# Substitutions in a nanobody against a WXG100 family protein

The target is a WXG100 family type VII secretion target from Bacillaceae.

Target sequence: MGGKKVEISGYERTNAIQYAKQIEDGVKDSLERAQNLKAKVVSSHWHGKTYNAFLSYLELLIEFNQDMANALEDHTKAITTLDENIESFTNTNEVRVIKNL

Starting nanobody sequence, numbered sequentially like the target: EVQLVESGGGVVQPGGSLRLSCAASGFGVFLNRVYWYRQAAGIERELIARIKQSDSTDYVDSVKGRFTISRDNSENTMYLQMNSLRAEDTGLYYCAKAGSLQYSEGDLIWGQGTLVTVSS

Computed backbone of the complex, before any changes:
């Protein structure tokens, strides 16, 4: 059984986690901007059919972006946990090999 | 359960330095947006520093270049290094983490606060 080089696999996993965090933050920034816009619109003196239509659309957009942000957060947590489990297994296997010498 | 515990506050002279700590439990500081807020007497809490999952940081103008937010995954702790302190920096300092809504102060989870007093 050939083992992977740990530093190469760890580097690739670290990069994947960092990119996932960057994507997650981008969606969260867009969500923050949409929520700020909603707060301004709701506190304004704007009203009428066009206002109601815009507000309804904005609320749907926020709901969609919230769902996306939650999914990306779960994905980032999952790949981080996987990386930690791989590192733990690799270190335990290396320790067992050393102890059996 | 999520908890945040601040420490490191105290009395310091103008121009001095302090490092505040925020020990976290129940979540990973590298997996969340985390914040420092401060509250001066008679004023609402104000955001002073934020660090995002991507390590991107934001600071209010009054602390830029003087305060640095950071975190240590091995200690699961967030820090605020405060340099060149001024009397105007006096107040209660709180750490916070983002919740599920990712925006409003009502979505933040707060620590108990640590007092910083800058006086001669």
């Amino acid at each position: 059984m050939g083992g992977k080089k740990v530093e190469i696999s760890g580097y690739e996993r670290t990069n994947a986690i960092q990119y996932a965090k960057q994507i997650e933050d981008g969606v969260k920034d867009s969500l923050e901007r949409a929520q700020n816009l909603k707060a301004k619109v709701v506190s304004s003196h704007w009203h009428g059919k066009t206002y109601n239509a815009f507000l309804s659309y904005l609320e749907l957009l926020i709901e969609f972006n919230q769902d996306m942000a939650n999914a990306l957060e779960d994905h980032t947590k999952a790949i981080t946990t996987l990386d930690e489990n791989i590192e733990s297994f690799t270190n335990t296997n290396e320790v067992r090999v050393i102890k059996n010498l | 359960e999520v908890q945040l515990v601040e420490s490191g506050g105290g009395v310091v002279q103008p121009g001095g330095s302090l490092r505040l700590s925020c020990a976290a439990s129940g979540f990973g500081v590298f997996l969340n947006r985390v914040y420092w807020y401060r509250q001066a007497a008679g004023i609402e809490r104000e955001l002073i520093a934020r660090i995002k999952q991507s390590d991107s940081t934001d600071y209010v103008d009054s602390v830029k270049g003087r305060f640095t937010i950071s975190r240590d995954n091995s200690e699961n702790t967030m820090y605020l290094q405060m340099n060149s302190l001024r009397a105007e920096d006096t107040g209660l300092y709180y750490c916070a983490k983002a919740g599920s809504l990712q925006y409003s102060e009502g979505d933040l989870i707060w620590g108990q606060g640590t007092l910083v007093t800058v006086s001669s």

Every structure and outcome here reflects a computer model's prediction of the interface, not a laboratory measurement.

## Trial 1: K52Y

Q: What happens when K52, in the binder's CDR2 loop, becomes tyrosine?

A: Predicted affinity decreases sharply. K52 rests against target D25 and forms a salt bridge with target D29, whereas the tyrosine variant cannot be placed reliably on the target. Losing a positive charge beside these acidic residues is a likely cause.

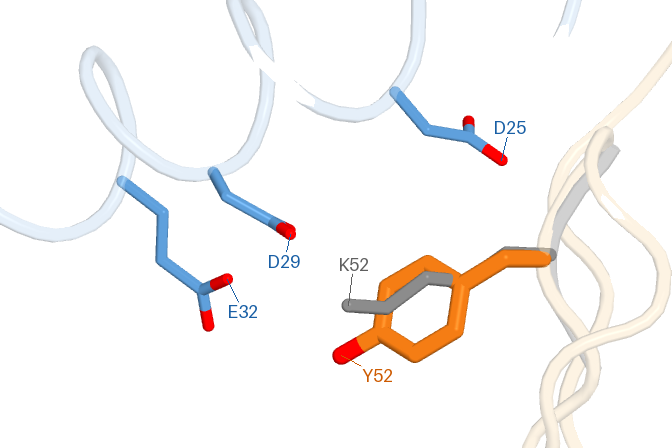
K52Y laid onto the earlier pose near target D25, D29 and E32, with the old side chain gray, the new one orange and target residues blue. Throughout, dashed lines are the polar contacts of just the one model drawn; the description keeps to bonds found in a majority of the models.

## Trial 2: R33K

Q: How does the binder fare with lysine in place of R33 in CDR1?

A: It is predicted to bind far more weakly. R33 forms salt bridges with target D25, D29 and E32, hydrogen-bonds to the D25 backbone and lies against K28. With lysine, no dependable pose emerges. Charge alone seems insufficient, perhaps because arginine's broad guanidinium group can span more partners.

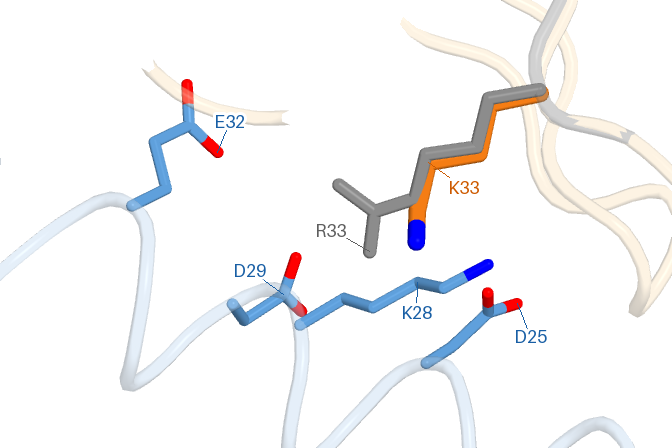
R33K laid onto the earlier pose, with target D25, K28, D29 and E32.

## Trial 3: Y103K

Q: What does exchanging the binder's Y103, in CDR3, for lysine do?

A: The substitution is predicted to be tolerated, with little change. Y103 lies against target E32 and Q35, while lysine only grazes target Q66. Binder L101 gains a backbone hydrogen bond to Q66 and contact with target A69, which may compensate. The starting design remains the best design so far.

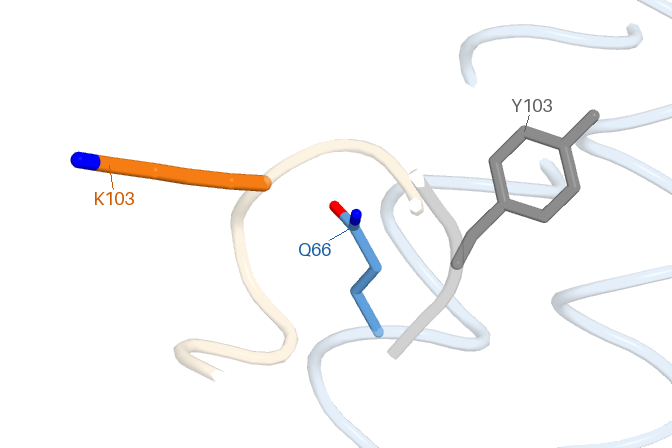
Y103K with the old binder laid onto the new pose, near target Q66.

## Trial 4: R33S

Q: What follows if binder R33 becomes serine?

A: R33S is predicted to be severely damaging, and the binder's placement becomes uncertain. Short, neutral serine presumably cannot replace arginine's salt bridges to target D25, D29 and E32.

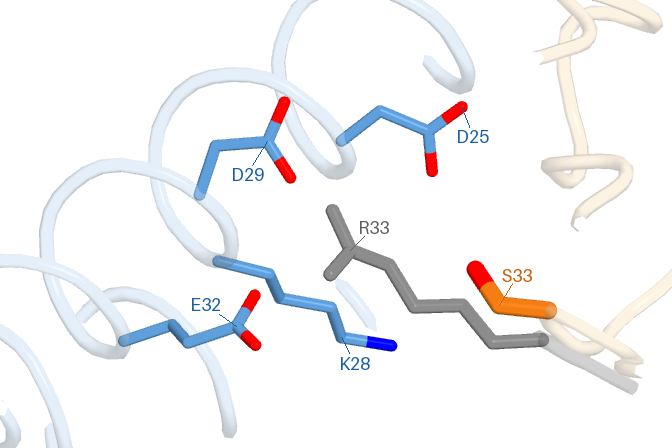
R33S with target D25, K28, D29 and E32.

## Trial 5: F30Q

Q: How does glutamine compare with F30 in the binder's CDR1?

A: The variant is predicted to bind more tightly. The F30 backbone hydrogen-bonds to target K21, while Q30 has no lasting target contact. Elsewhere, binder Y35 gains a hydrogen bond to target E32, and both Y35 and binder R50 settle against that glutamate, although binder L31 and Q53 lose some packing. The benefit therefore appears indirect. F30Q is carried forward.

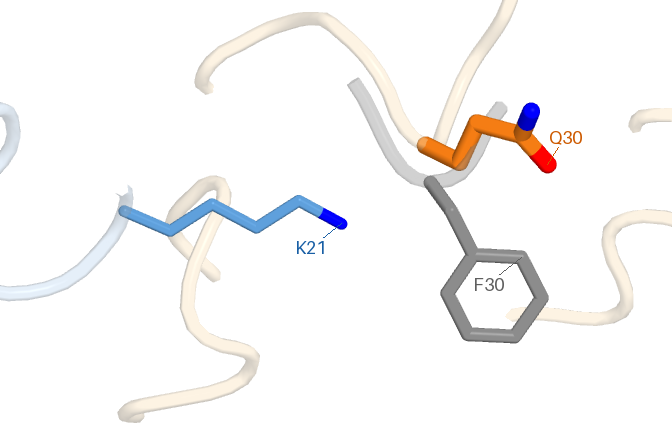
F30Q with target K21.

## Trial 6: Y103G

Q: With F30Q in place, what is the effect of glycine at binder position 103?

A: Y103G is expected to hurt greatly. In the best design so far, Y103 lies across target K28, L31 and E32, and its backbone hydrogen-bonds to Q35. Glycine holds none of these contacts, the binder shifts, and binder L101 loses its links to target Q35 and A69. Removing the side chain and loosening the backbone may unseat CDR3.

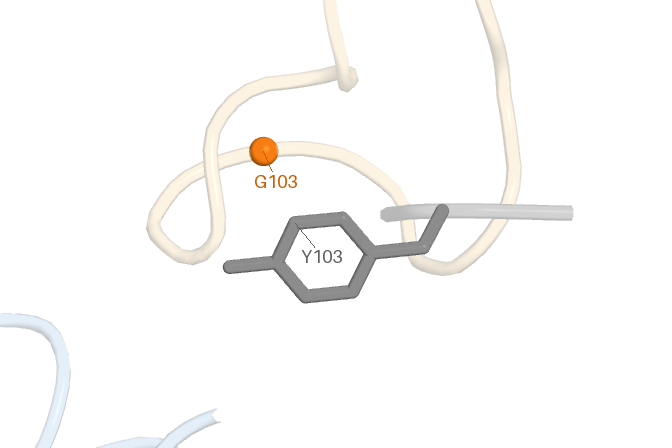
Y103G with the old binder laid onto the new pose and no target residue close enough to draw.

## Trial 7: S54N

Q: What happens when S54, in the binder's CDR2, becomes asparagine?

A: This is predicted to diminish binding greatly. S54 nestles against target K21 and Q22, hydrogen-bonding through its backbone to Q18 and D25 and through its hydroxyl to D25. The variant has no convincing pose, suggesting that the larger amide does not fit so near the helix.

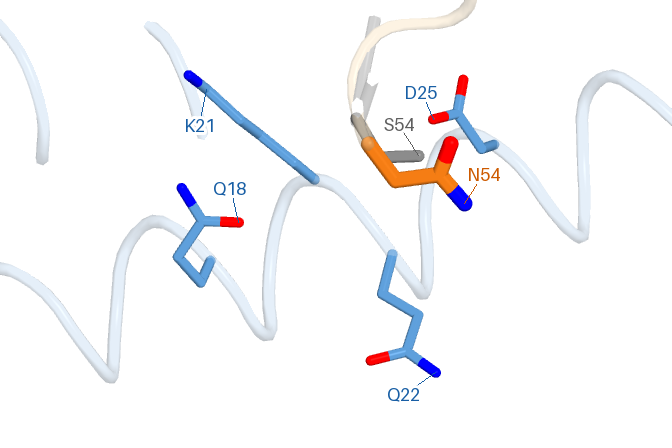
S54N with target Q18, K21, Q22 and D25.

## Trial 8: S54T

Q: How does threonine fare in place of binder S54?

A: Predicted affinity decreases steeply, and the binding pose is left unresolved. Threonine keeps a hydroxyl for target D25, but its extra methyl group may crowd target K21 and Q22 or strain the loop's backbone.

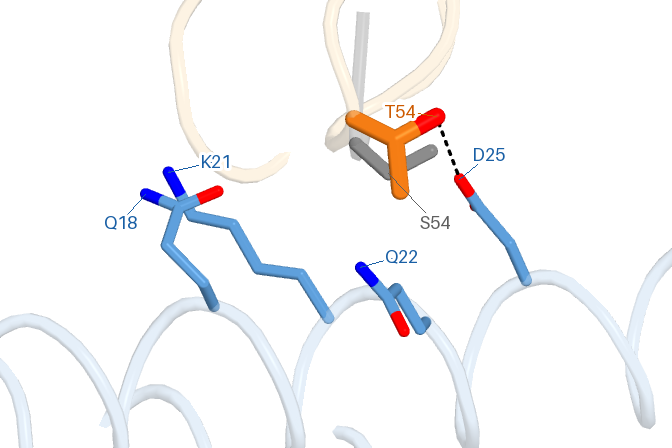
S54T with target Q18, K21, Q22 and D25.

## Trial 9: Y103L

Q: What does leucine do in place of binder Y103?

A: The variant is predicted to bind more weakly, though the loss is smaller than with glycine. Leucine still covers target K28, L31 and E32, but the backbone hydrogen bond to Q35 disappears. Target E32 also loses its contact with binder Y35 and its packing with binder R50. The aromatic ring may position these neighbors better.

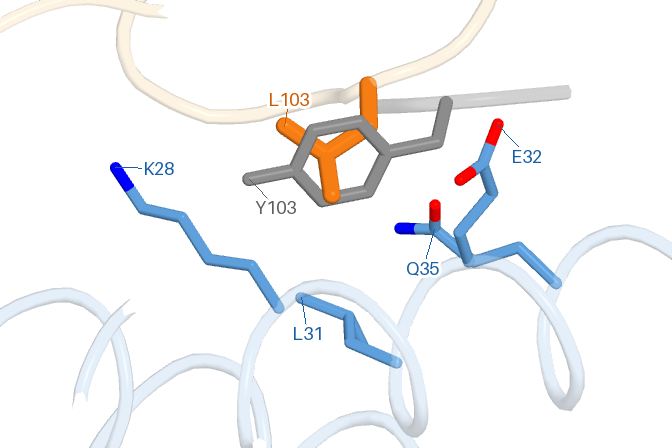
Y103L with target K28, L31, E32 and Q35.

## Trial 10: Q102T

Q: What follows when Q102, in the binder's CDR3, becomes threonine?

A: Q102T is predicted to be highly damaging. In the best design so far, Q102 only brushes target Q35 and Q66, while threonine sits against Q35 and hydrogen-bonds to it. However, binder Y35 lets go of target E32, and binder R50 no longer presses against it. The local gain seems to come at a greater cost elsewhere.

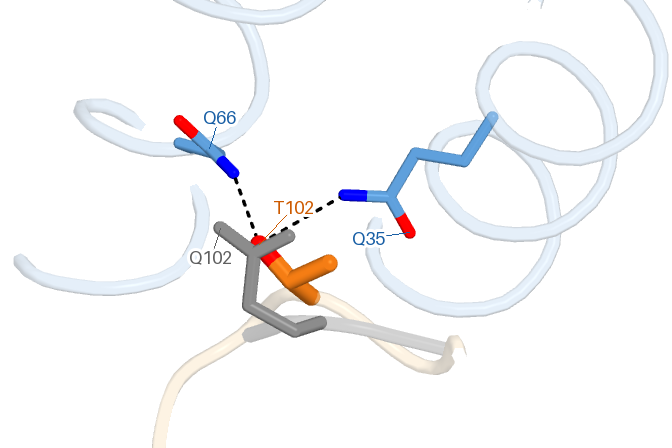
Q102T with target Q35 and Q66.

## Trial 11: R33Q

Q: How does the binder respond to glutamine in place of R33?

A: It is predicted to bind much more weakly, with no trustworthy placement on the target. Glutamine can donate hydrogen bonds but cannot form arginine's salt bridges to target D25, D29 and E32. Taken with lysine and serine, this suggests that both charge and shape matter here.

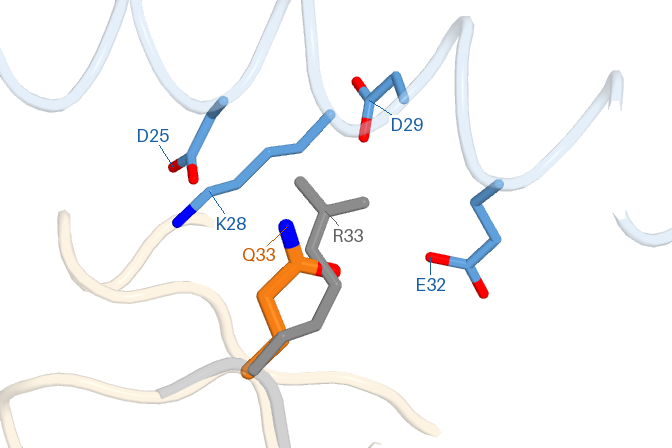
R33Q laid onto the earlier pose, with target D25, K28, D29 and E32.

## Trial 12: S104F

Q: What is the effect of replacing S104, in the binder's CDR3, with phenylalanine?

A: The substitution is expected to hurt badly. Both side chains touch target Q35. Binder L31 and Q53 regain contact with target T80 and K21 respectively, but target E32 loses its hydrogen bond to binder Y35 and its packing with Y35 and R50. The bulky ring may nudge the binder out of position.

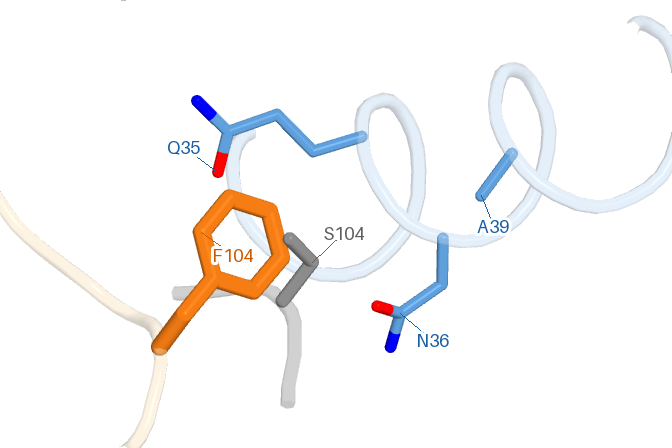
S104F with target Q35, N36 and A39.

## Trial 13: S104Y

Q: What does tyrosine do in place of binder S104?

A: S104Y is predicted to diminish binding sharply. Contact with target Q35 persists, but binder L101 loses its backbone hydrogen bond to that residue, and binder Y35 and R50 no longer fit closely against target E32. As with phenylalanine, the ring appears to disturb neighboring contacts.

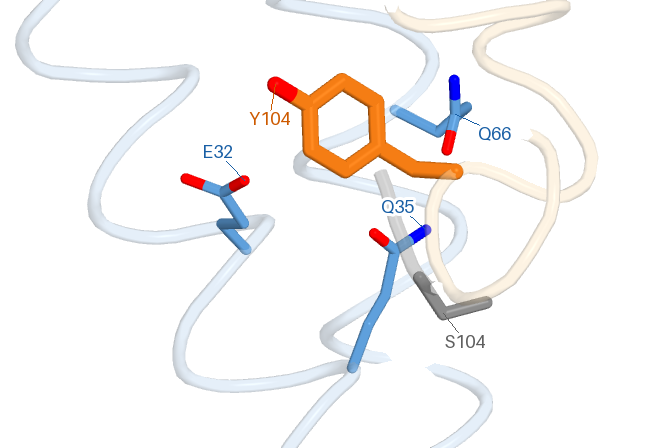
S104Y with the old binder laid onto the new pose, near target E32, Q35 and Q66.

## Trial 14: S54W

Q: What happens with tryptophan in place of binder S54?

A: Predicted affinity decreases greatly, and no reliable complex is modelled. The indole is probably too large for the spot where serine meets target Q18, K21, Q22 and D25.

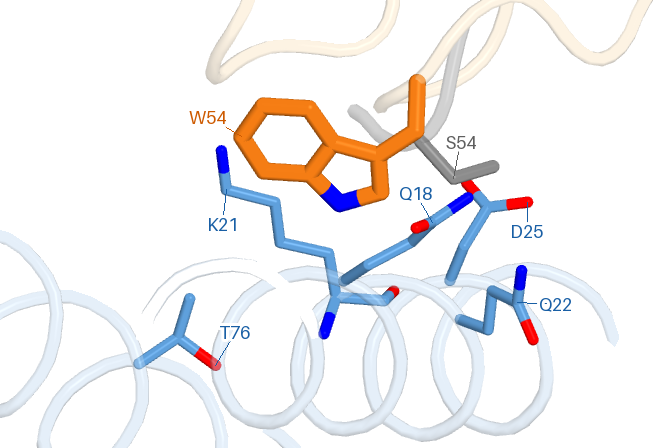
S54W with target Q18, K21, Q22, D25 and T76.

## Trial 15: N32P

Q: How does proline compare with N32 in the binder's CDR1?

A: N32P is predicted to boost binding. Neither residue keeps in contact with the target. Binder Q53 gains packing against target K21 but loses its hydrogen bond to E24, binder R33 loses its bonds to target D25, and binder D58 approaches the similarly charged target D29. These contacts do not explain the gain, though proline may stiffen CDR1 in a useful shape. N32P joins F30Q in the best design so far.

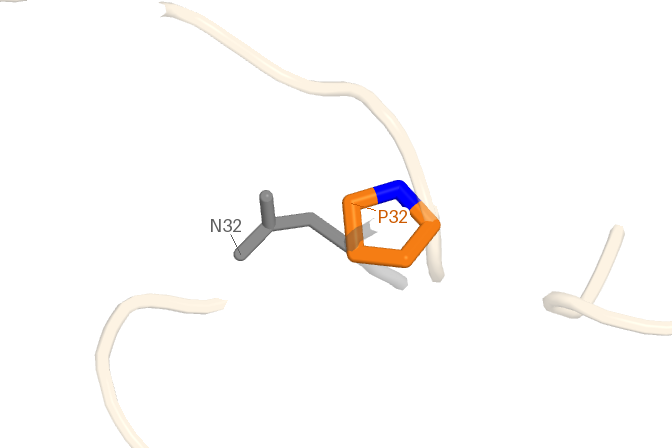
N32P, with no target residue close enough to draw.

## Trial 16: S54N

Q: With F30Q and N32P both present, how does asparagine fare at binder position 54?

A: It is again predicted to be severely damaging. This time there is a pose to examine: N54 keeps a backbone hydrogen bond to target D25 but lacks serine's side-chain bond to it and the contacts with Q18, K21 and Q22. Binder R33 regains its salt bridge to D25, apparently too little to compensate. Serine stays.

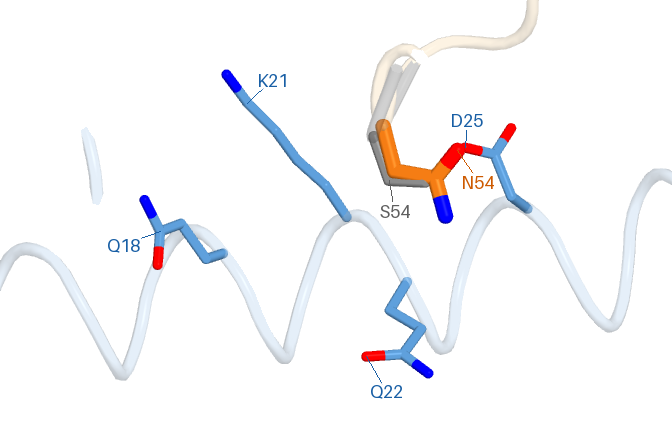
S54N with target Q18, K21, Q22 and D25.

## The resulting design: F30Q and N32P

The best design overall carries F30Q and N32P: EVQLVESGGGVVQPGGSLRLSCAASGFGVQLPRVYWYRQAAGIERELIARIKQSDSTDYVDSVKGRFTISRDNSENTMYLQMNSLRAEDTGLYYCAKAGSLQYSEGDLIWGQGTLVTVSS

It is predicted to bind far more tightly than the starting design, with moderate confidence in the modelled interface.

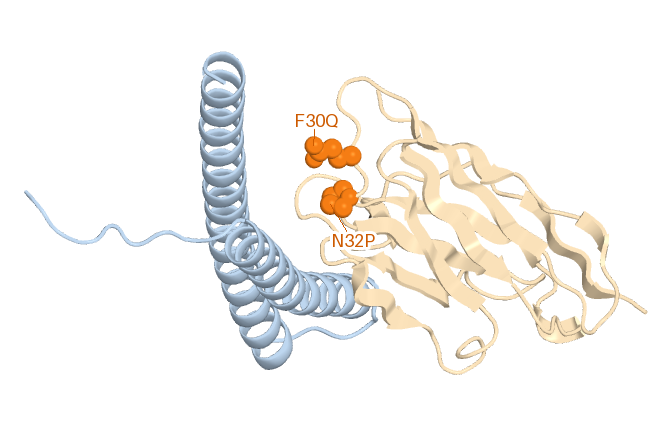
The whole final complex, with the target pale blue, the binder pale orange and the side chains from F30Q and N32P as orange spheres.

## What this target wants from a binder

The predictions favor positive charge facing the helical acidic patch of target D25, D29 and E32. Binder R33, R50 and K52 supply it, with salt bridges to D29 or E32 in the final design. Position 33 appears to need arginine itself, and tyrosine is a poor replacement for K52. Binder Y35 adds a hydrogen bond to E32, and several unfavorable CDR3 substitutions share a loss of contact around that glutamate.

Beside target Q18, K21, Q22 and D25, the predictions favor a small serine at binder position 54, where even threonine is disfavored. In CDR3, L101 ties its backbone to target Q35 and Q66, while Y103 covers target K28, L31 and E32. Tyrosine is preferred there over leucine and especially glycine, although lysine is predicted to be tolerated in the starting design.

In CDR1, the predictions favor glutamine at 30 and proline at 32, though neither holds a target contact. They argue against removing positive charge at the acidic patch, enlarging S54, placing threonine at 102 or putting an aromatic ring at 104.